How does a small helical protein engage a site crowded with arginines? On this N-acetyltransferase, those long, charged side chains share the surface with an exposed loop and neighbouring helices, so a binder faces a mixed problem of charge, hydrogen bonding and shape.

The target sequence is: MTQHIARHPAPRTDPHTPVRPAGEHDIAELVRLRALLFETLDGDFFTASSTGDDWRHSLATVLKEQLATDTVRILVVDGVDSLAACGFGFVEQRLPGPNRPNGLSGHVTGVVTDPAFRRRGHSRAIMRGLLDWFREREVPRVDLYASHDGEPLYRALGFVPHPDPALCGRP

The starting 72-residue minibinder is: PSREELIAQLIQYMMAFFDYDEKEAKEAIETAEKHGMLDYFLSKVAEAIANGNDEDLIDPLLDEVEAFLDAQ

The two are predicted to dock like this:
């Protein structure tokens, strides 16, 4: 996945699809949507991880904590007796510098729309809600890693490829 | 823009704004062509491009595409 940054998101006065902050009652559905997200990614990449519900229990515990954390924003769209979509925004205090005078860094992950609810613009609505939240918090830059099918959305919202490659390693 | 460029742009609008994956968007193009609706949609794409990809033109276009596909 290629890291992307947003510089000049397009302004929006009205969302087309209502989004809301998640609550504790949404945790089971947030877990389901995250599992669904990994099913739509490369399955071979995830086959070596633990099986069963180990990570699902851990996720539920983390979500309960994150719902009470003011540097995390979890937005959802309701479906019928389920969630149609979700997305996560994080604000982190990093080192100030010329390109980020307050040192705040935004990151988006976990944007997923249930296939049963696609063709409704839900991921766009989630992203706009997260970008509005970042703007309210005076976050000057927001990063994400885009899937192939998600990249057109992020490019339309003003995200551009990061000039440096993303590298990962094991400690 | 050429017809092929308009088709490519419609695919990008569908993927960006309505959560289509690339396969679904291409299938929608084929369906619209088969039923004689593609040039109508492309005329709307051309209008949106001419107006700087104005979302107030794109969203109604995509609503029409979805309504057309749902009727098939």
């Amino acid at each position: 996945m290629t890291q992307h940054i947003a510089r000049h998101p397009a302004p929006r006065t009205d969302p087309h699809t209502p989004v809301r902050p998640a609550g504790e009652h949404d945790i089971a559905e947030l877990v389901r949507l995250r599992a669904l997200l990994f099913e739509t990614l490369d399955g071979d990449f995830f086959t070596a991880s633990s099986t069963g519900d180990d990570w699902r229990h851990s996720l539920a515990t983390v979500l309960k904590e994150q719902l009470a954390t003011d540097t995390v924003r979890i937005l959802v769209v309701d479906g019928v007796d389920s969630l149609a979509a979700c997305g996560f925004g994080f604000v982190e205090q990093r080192l100030p510098g010329p390109n980020r005078p307050n040192g705040l860094s935004g990151h988006v992950t976990g944007v997923v729309t249930d296939p049963a609810f696609r063709r409704r613009g839900h991921s766009r609505a989630i992203m706009r809600g997260l970008l509005d939240w970042f703007r309210e918090r005076e976050v000057p830059r927001v990063d994400l890693y885009a899937s192939h099918d998600g990249e057109p959305l992020y490019r339309a919202l003003g995200f551009v490829p990061h000039p440096d490659p993303a590298l990962c390693g094991r400690p | 823009p050429s017809r092929e460029e308009l088709i490519a742009q419609l695919i990008q609008y569908m993927m960006a704004f309505f959560d289509y994956d690339e396969k679904e968007a291409k299938e929608a193009i084929e369906t619209a062509e088969k039923h004689g609706m593609l040039d109508y949609f492309l005329s709307k794409v051309a209008e949106a491009i001419a107006n700087g990809n104005d979302e107030d033109l794109i969203d109604p276009l995509l609503d029409e595409v979805e309504a057309f596909l749902d009727a098939q």

Every structure and binding verdict here comes from computation, not experiment. Mutations are always in the binder, and residues numbered above 100 belong to the target.

What happens with F to R at position 18 and D to T at position 21? F18 lies against the target's R119 and shares a backbone hydrogen bond with it, while D21, in the following loop, forms a salt bridge with R118 but sits near D149. The mutant is predicted to bind better and becomes the running best. R18 keeps the same contacts, and T21 rests on R118 and D149. Relieving repulsion from D149 may help, though neither mutation is tested alone.

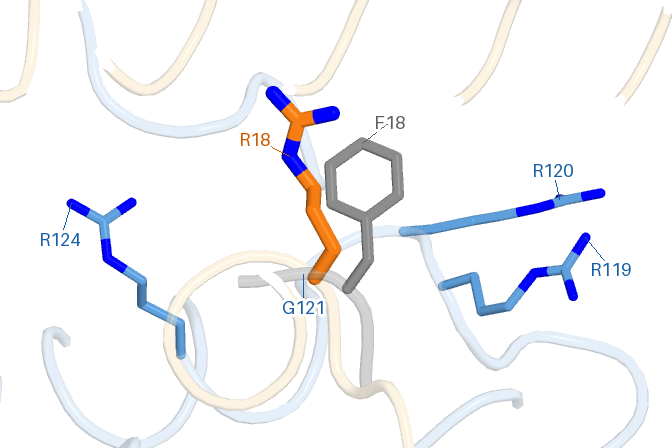
F to R at position 18 beside R119 and R120, with the old side chain gray, the new one orange and target residues blue. The close-ups each come from a single predicted structure, whose polar contacts are dashed; the text counts only contacts that most of the models share.

How does T to Y at position 21 fare? T21 touches R118 and D149. This mutant underperforms the running best in silico. Y21 meets the same partners, but the binder's D19 trades a hydrogen bond to the S123 backbone for one to R118, suggesting that the ring nudges the binder's loop.

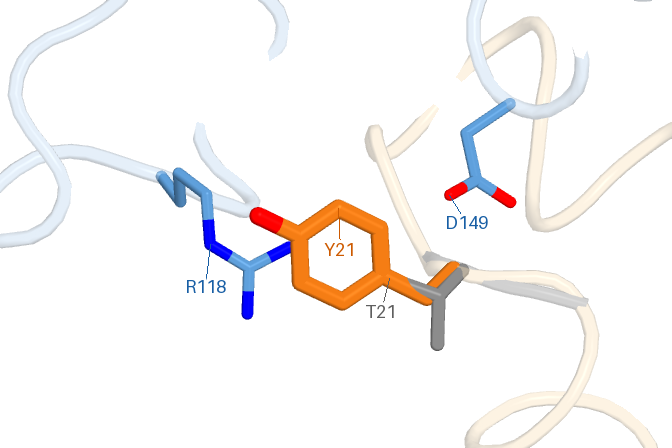
T to Y at position 21 near R118 and D149, with the old binder laid onto the new pose.

What about F to W at position 17? F17, in the first helix, leans on R124. Predicted binding is about the same, so F17 stays. W17 also reaches A156, but the added contact brings no evident benefit.

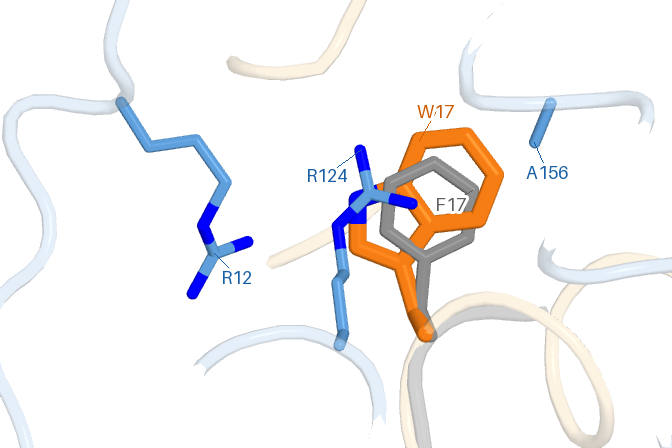
F to W at position 17, with the target's R12, R124 and A156.

What follows from D to E at position 19 with Y to F at position 20? D19 hydrogen bonds to the backbone of G121, H122 and S123, and Y20 lies along R119. The prediction is essentially level, and neither mutation is kept. E19 still bonds to backbone in this stretch and extends to T113, while F20 stays on R119. Both swaps apparently preserve the relevant chemistry, an acid and an aromatic ring.

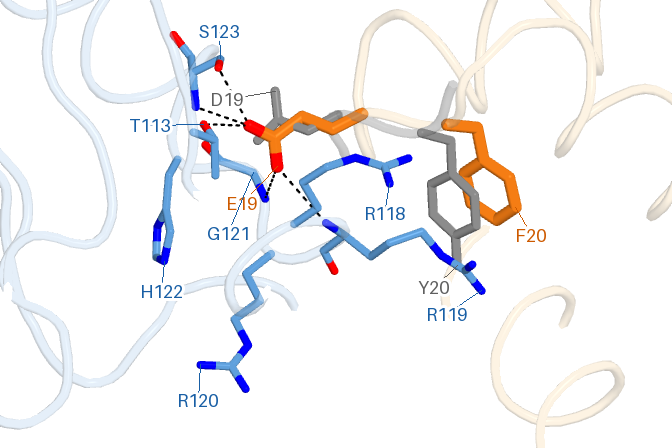
D to E at position 19 and Y to F at position 20, with T113 and R118 through S123.

What does E to N at position 66 do? In the running best, E66 on the fourth helix only grazes R119. The mutation is expected to enhance affinity greatly and is carried forward. N66 settles against R119, with hydrogen bonds involving the backbone and side chain of each residue. The binder's R18 also gains contact with R120, and its E24 with R118. A short amide can both donate and accept hydrogen bonds, which probably suits this loop better than a longer acid that only accepts.

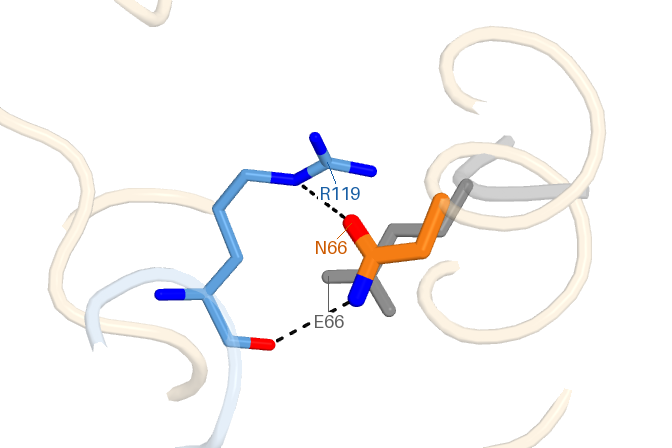
E to N at position 66, beside R119.

Does E to D at position 55 matter? E55, also on the fourth helix, forms a salt bridge with R124. The mutant roughly ties in silico, and E55 remains. D55 makes the same bridge, so either length seems to serve.

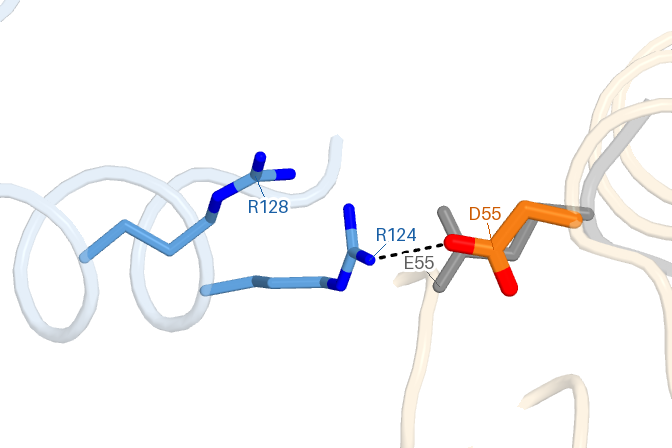
E to D at position 55, with R124 and R128.

How do F to T at position 17 and N to R at position 66 work together? F17 contacts R124, and N66 holds R119 through its hydrogen bonds. The pair comes out behind in the prediction. T17 still touches R124, and R66 bonds to the R119 backbone, but it loses the other bonds and brings positive charge near R120. The bridge from the binder's E55 to R124 also goes. Either mutation could contribute.

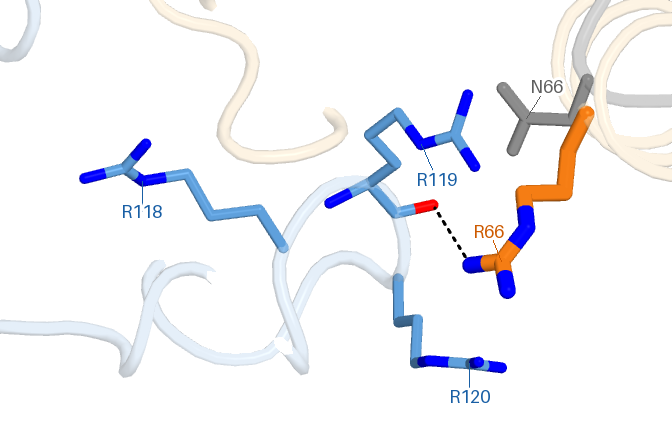
N to R at position 66, with R118, R119 and R120.

What is the effect of R to P at position 18 with L to Y at position 69? R18 touches R119 and R120 and bonds backbone to backbone with R119, which L69 also contacts. The mutant is predicted to bind far worse. Both new residues still meet R119 and the backbone bond survives, but position 18 loses R120 and the binder's D19 loses a hydrogen bond to S123. Proline may strain the end of the first helix, though a cost from Y69 cannot be excluded.

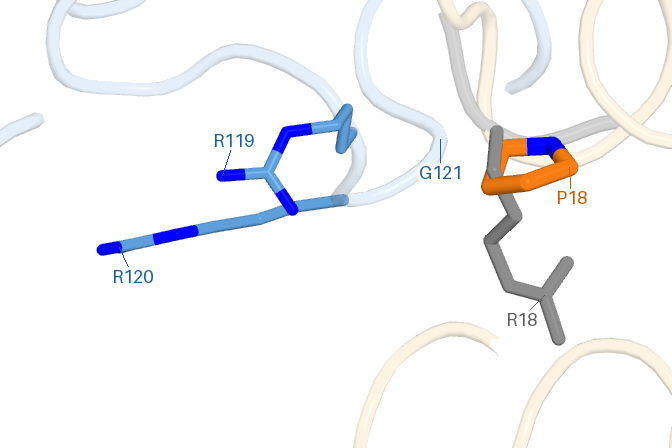
R to P at position 18, with R119, R120 and G121.

And F to Y at position 41? F41, on the third helix, has no lasting contact with the target. Expected affinity hardly changes, and F41 is retained. Y41 likewise makes no stable contact. The bond from the binder's D19 to S123 disappears here too, so that loss alone need not be costly.

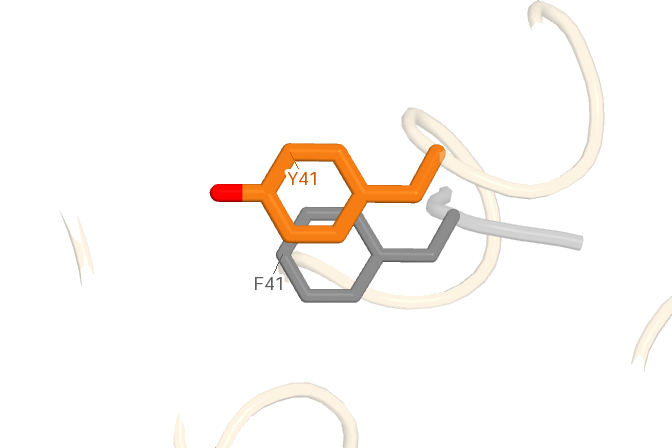
F to Y at position 41, with no target residue near enough to draw.

What comes of A to Y at position 16 and E to N at position 55? A16 sits against P152, and E55 pairs with R124. This mutant underperforms by a wide margin in silico. Y16 meets A156 instead, and N55 merely brushes the target's R12. The binder's Q12 leaves P152, its M15 leaves D149, and its R18 loses the backbone bond to R119. The ring plausibly pries the first helix away, although the missing salt bridge may also count.

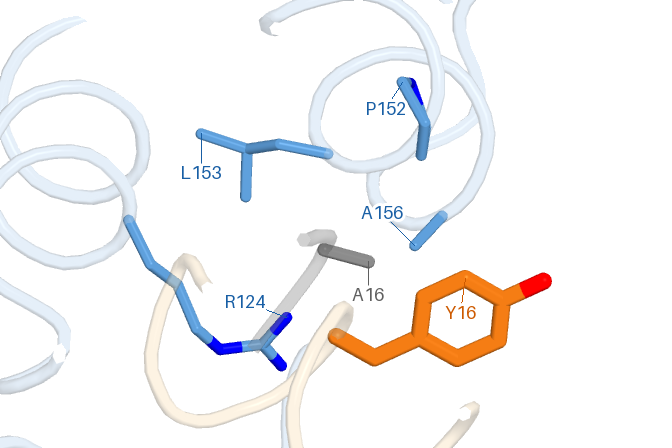
A to Y at position 16, with R124, P152, L153 and A156.

Where does R to H at position 18 land? R18 rests on R119 and R120, with its backbone bonded to R119. The prediction is about even, so R18 stays. H18 keeps that bond and adds another to the R119 backbone, while giving up R120. The backbone contact may matter more than which of these side chains is present.

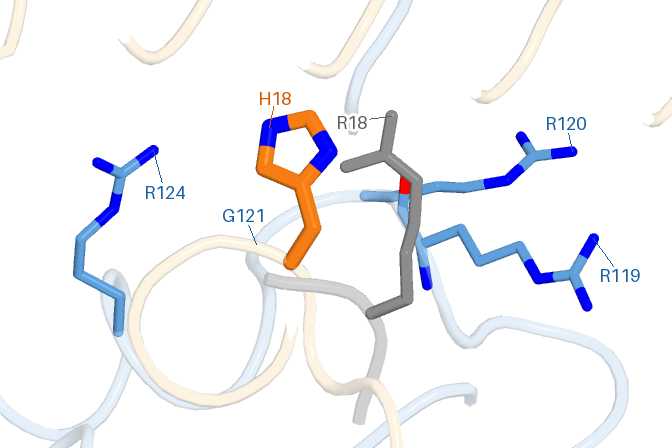
R to H at position 18, with R119, R120, G121 and R124.

What if E to K at position 22 accompanies N to Y at position 66? E22, on the second helix, hydrogen bonds to H148 and lies near the like-charged D149, while N66 bonds to R119. The combination is expected to reduce affinity. K22 keeps a backbone bond to D149 but loses H148. Y66 touches R119 and bonds to R120, giving up the hydrogen bonds to R119. These losses seem to outweigh any relief of repulsion.

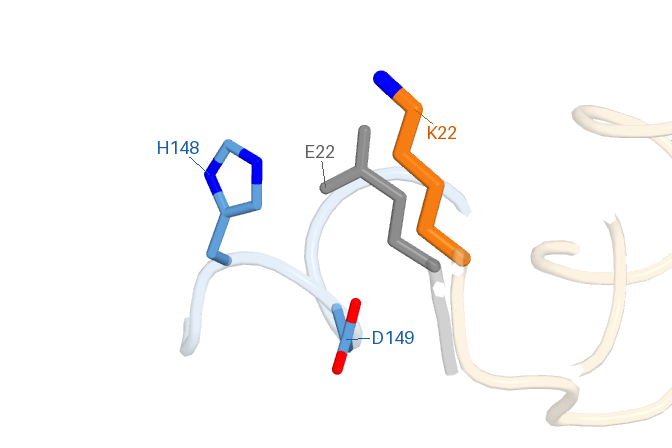
E to K at position 22, with H148 and D149.

How does N to V at position 66 compare? N66 both touches R119 and hydrogen bonds to it. The mutant comes out behind the running best in the prediction. V66 keeps the touch without the bonds. As a single mutation, this supports the idea that asparagine's value lies in its polar contacts.

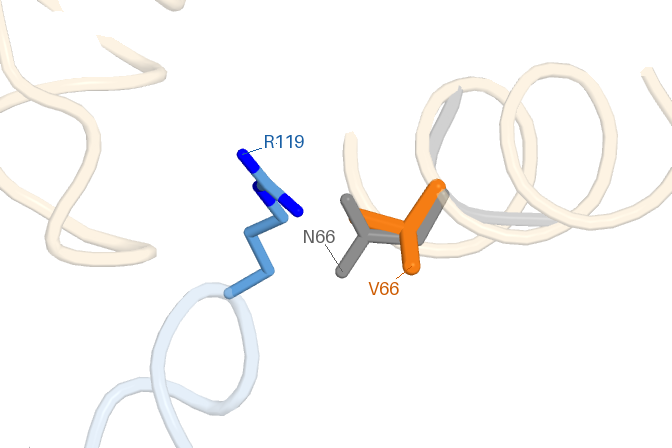
N to V at position 66 beside R119, with the old binder laid onto the new pose.

What does M to A at position 15 change? M15, in the first helix, spans D149 and P152. The mutant is predicted to bind worse. A15 reaches only P152, and neighbouring A16 loses contact with that proline. Methionine's length probably fills space that a methyl group leaves empty.

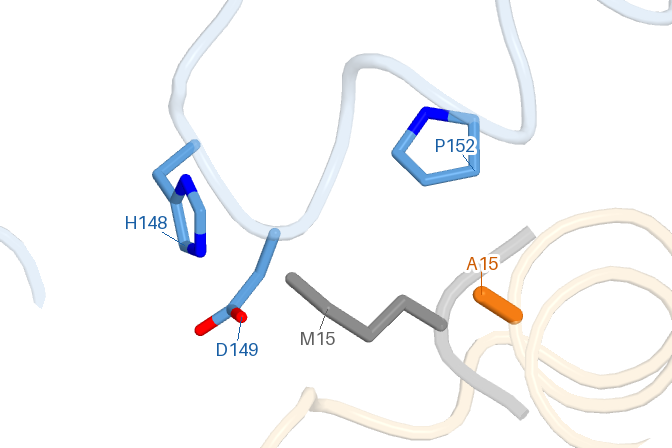
M to A at position 15, with H148, D149 and P152.

What about M to N at position 15? The methionine again starts against D149 and P152. This mutation is expected to reduce affinity sharply. N15 retains only P152, and the binder shifts, with its Q12 coming off P152 and its E22 no longer resting on H148. A short polar amide is likely a poor substitute for a long nonpolar chain beside the proline ring.

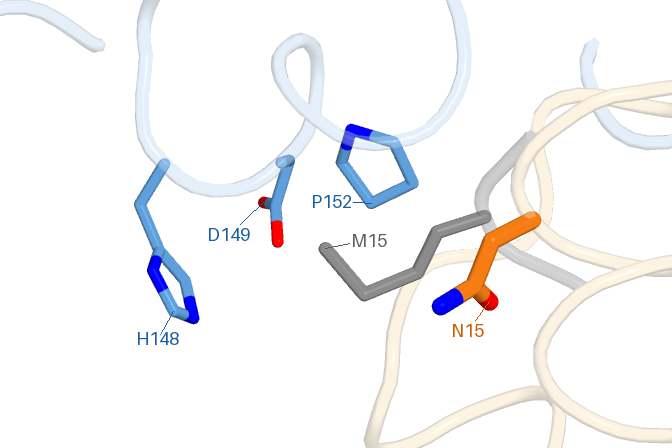
M to N at position 15, with H148, D149 and P152.

How do Q to F at position 12 and A to R at position 16 fare? Both original residues lie against P152. The mutant comes out far behind in the prediction. No reliable bound arrangement emerges, so there are no new contacts to explain the result. Crowding near P152 is plausible, but it cannot be assigned to either mutation.

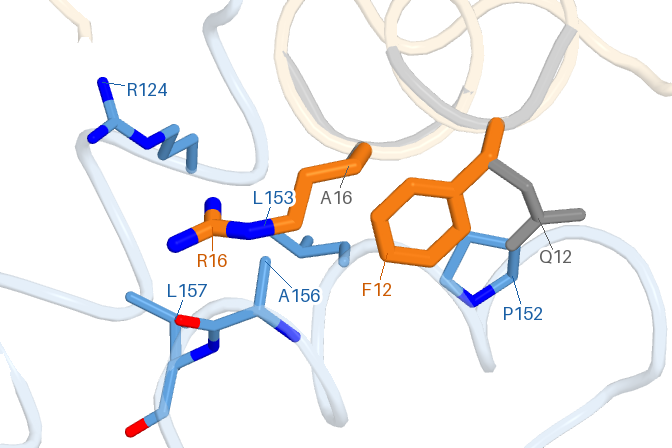
Q to F at position 12 and A to R at position 16 near P152, L153 and A156, with the mutant laid onto the earlier design's pose.

Which design is best overall? It carries F to R at position 18, D to T at position 21 and E to N at position 66, and it is predicted to bind far better than the start.

Its sequence is: PSREELIAQLIQYMMAFRDYTEKEAKEAIETAEKHGMLDYFLSKVAEAIANGNDEDLIDPLLDEVNAFLDAQ

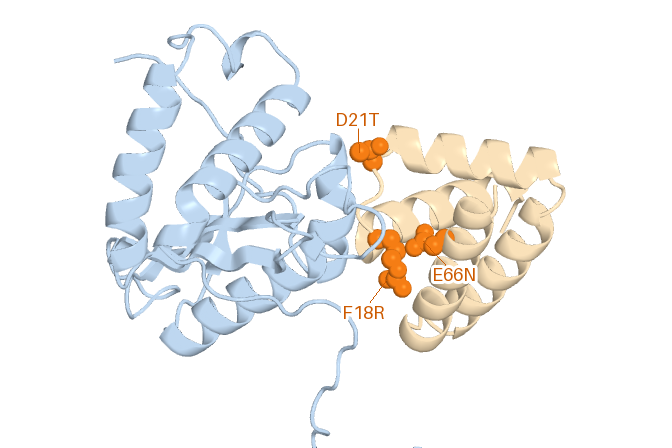
The whole final complex, with the target pale blue, the binder pale orange and side chains that differ from the start as orange spheres.

What, then, does this target want from a binder? The predictions favor surrounding its R119, with asparagine at binder position 66 supplying hydrogen bonds, the backbone at position 18 bonding alongside, and the binder's Y20, L69 and D70 closing in. Arginine and histidine serve similarly at 18. Either acid fits at 19, facing the backbone around G121, and at 55, facing R124, while phenylalanine or tryptophan fits at 17.

Near D149 and P152, the favored binder has a long nonpolar methionine at 15, a small alanine at 16 and a compact, neutral threonine at 21. The predictions disfavor alanine or asparagine at 15, tyrosine at 21 and every tested alternative to asparagine at 66. Bulk at 16 and proline at 18 also look worth avoiding, though that evidence, like that for arginine and tyrosine at 66, comes only from paired mutations.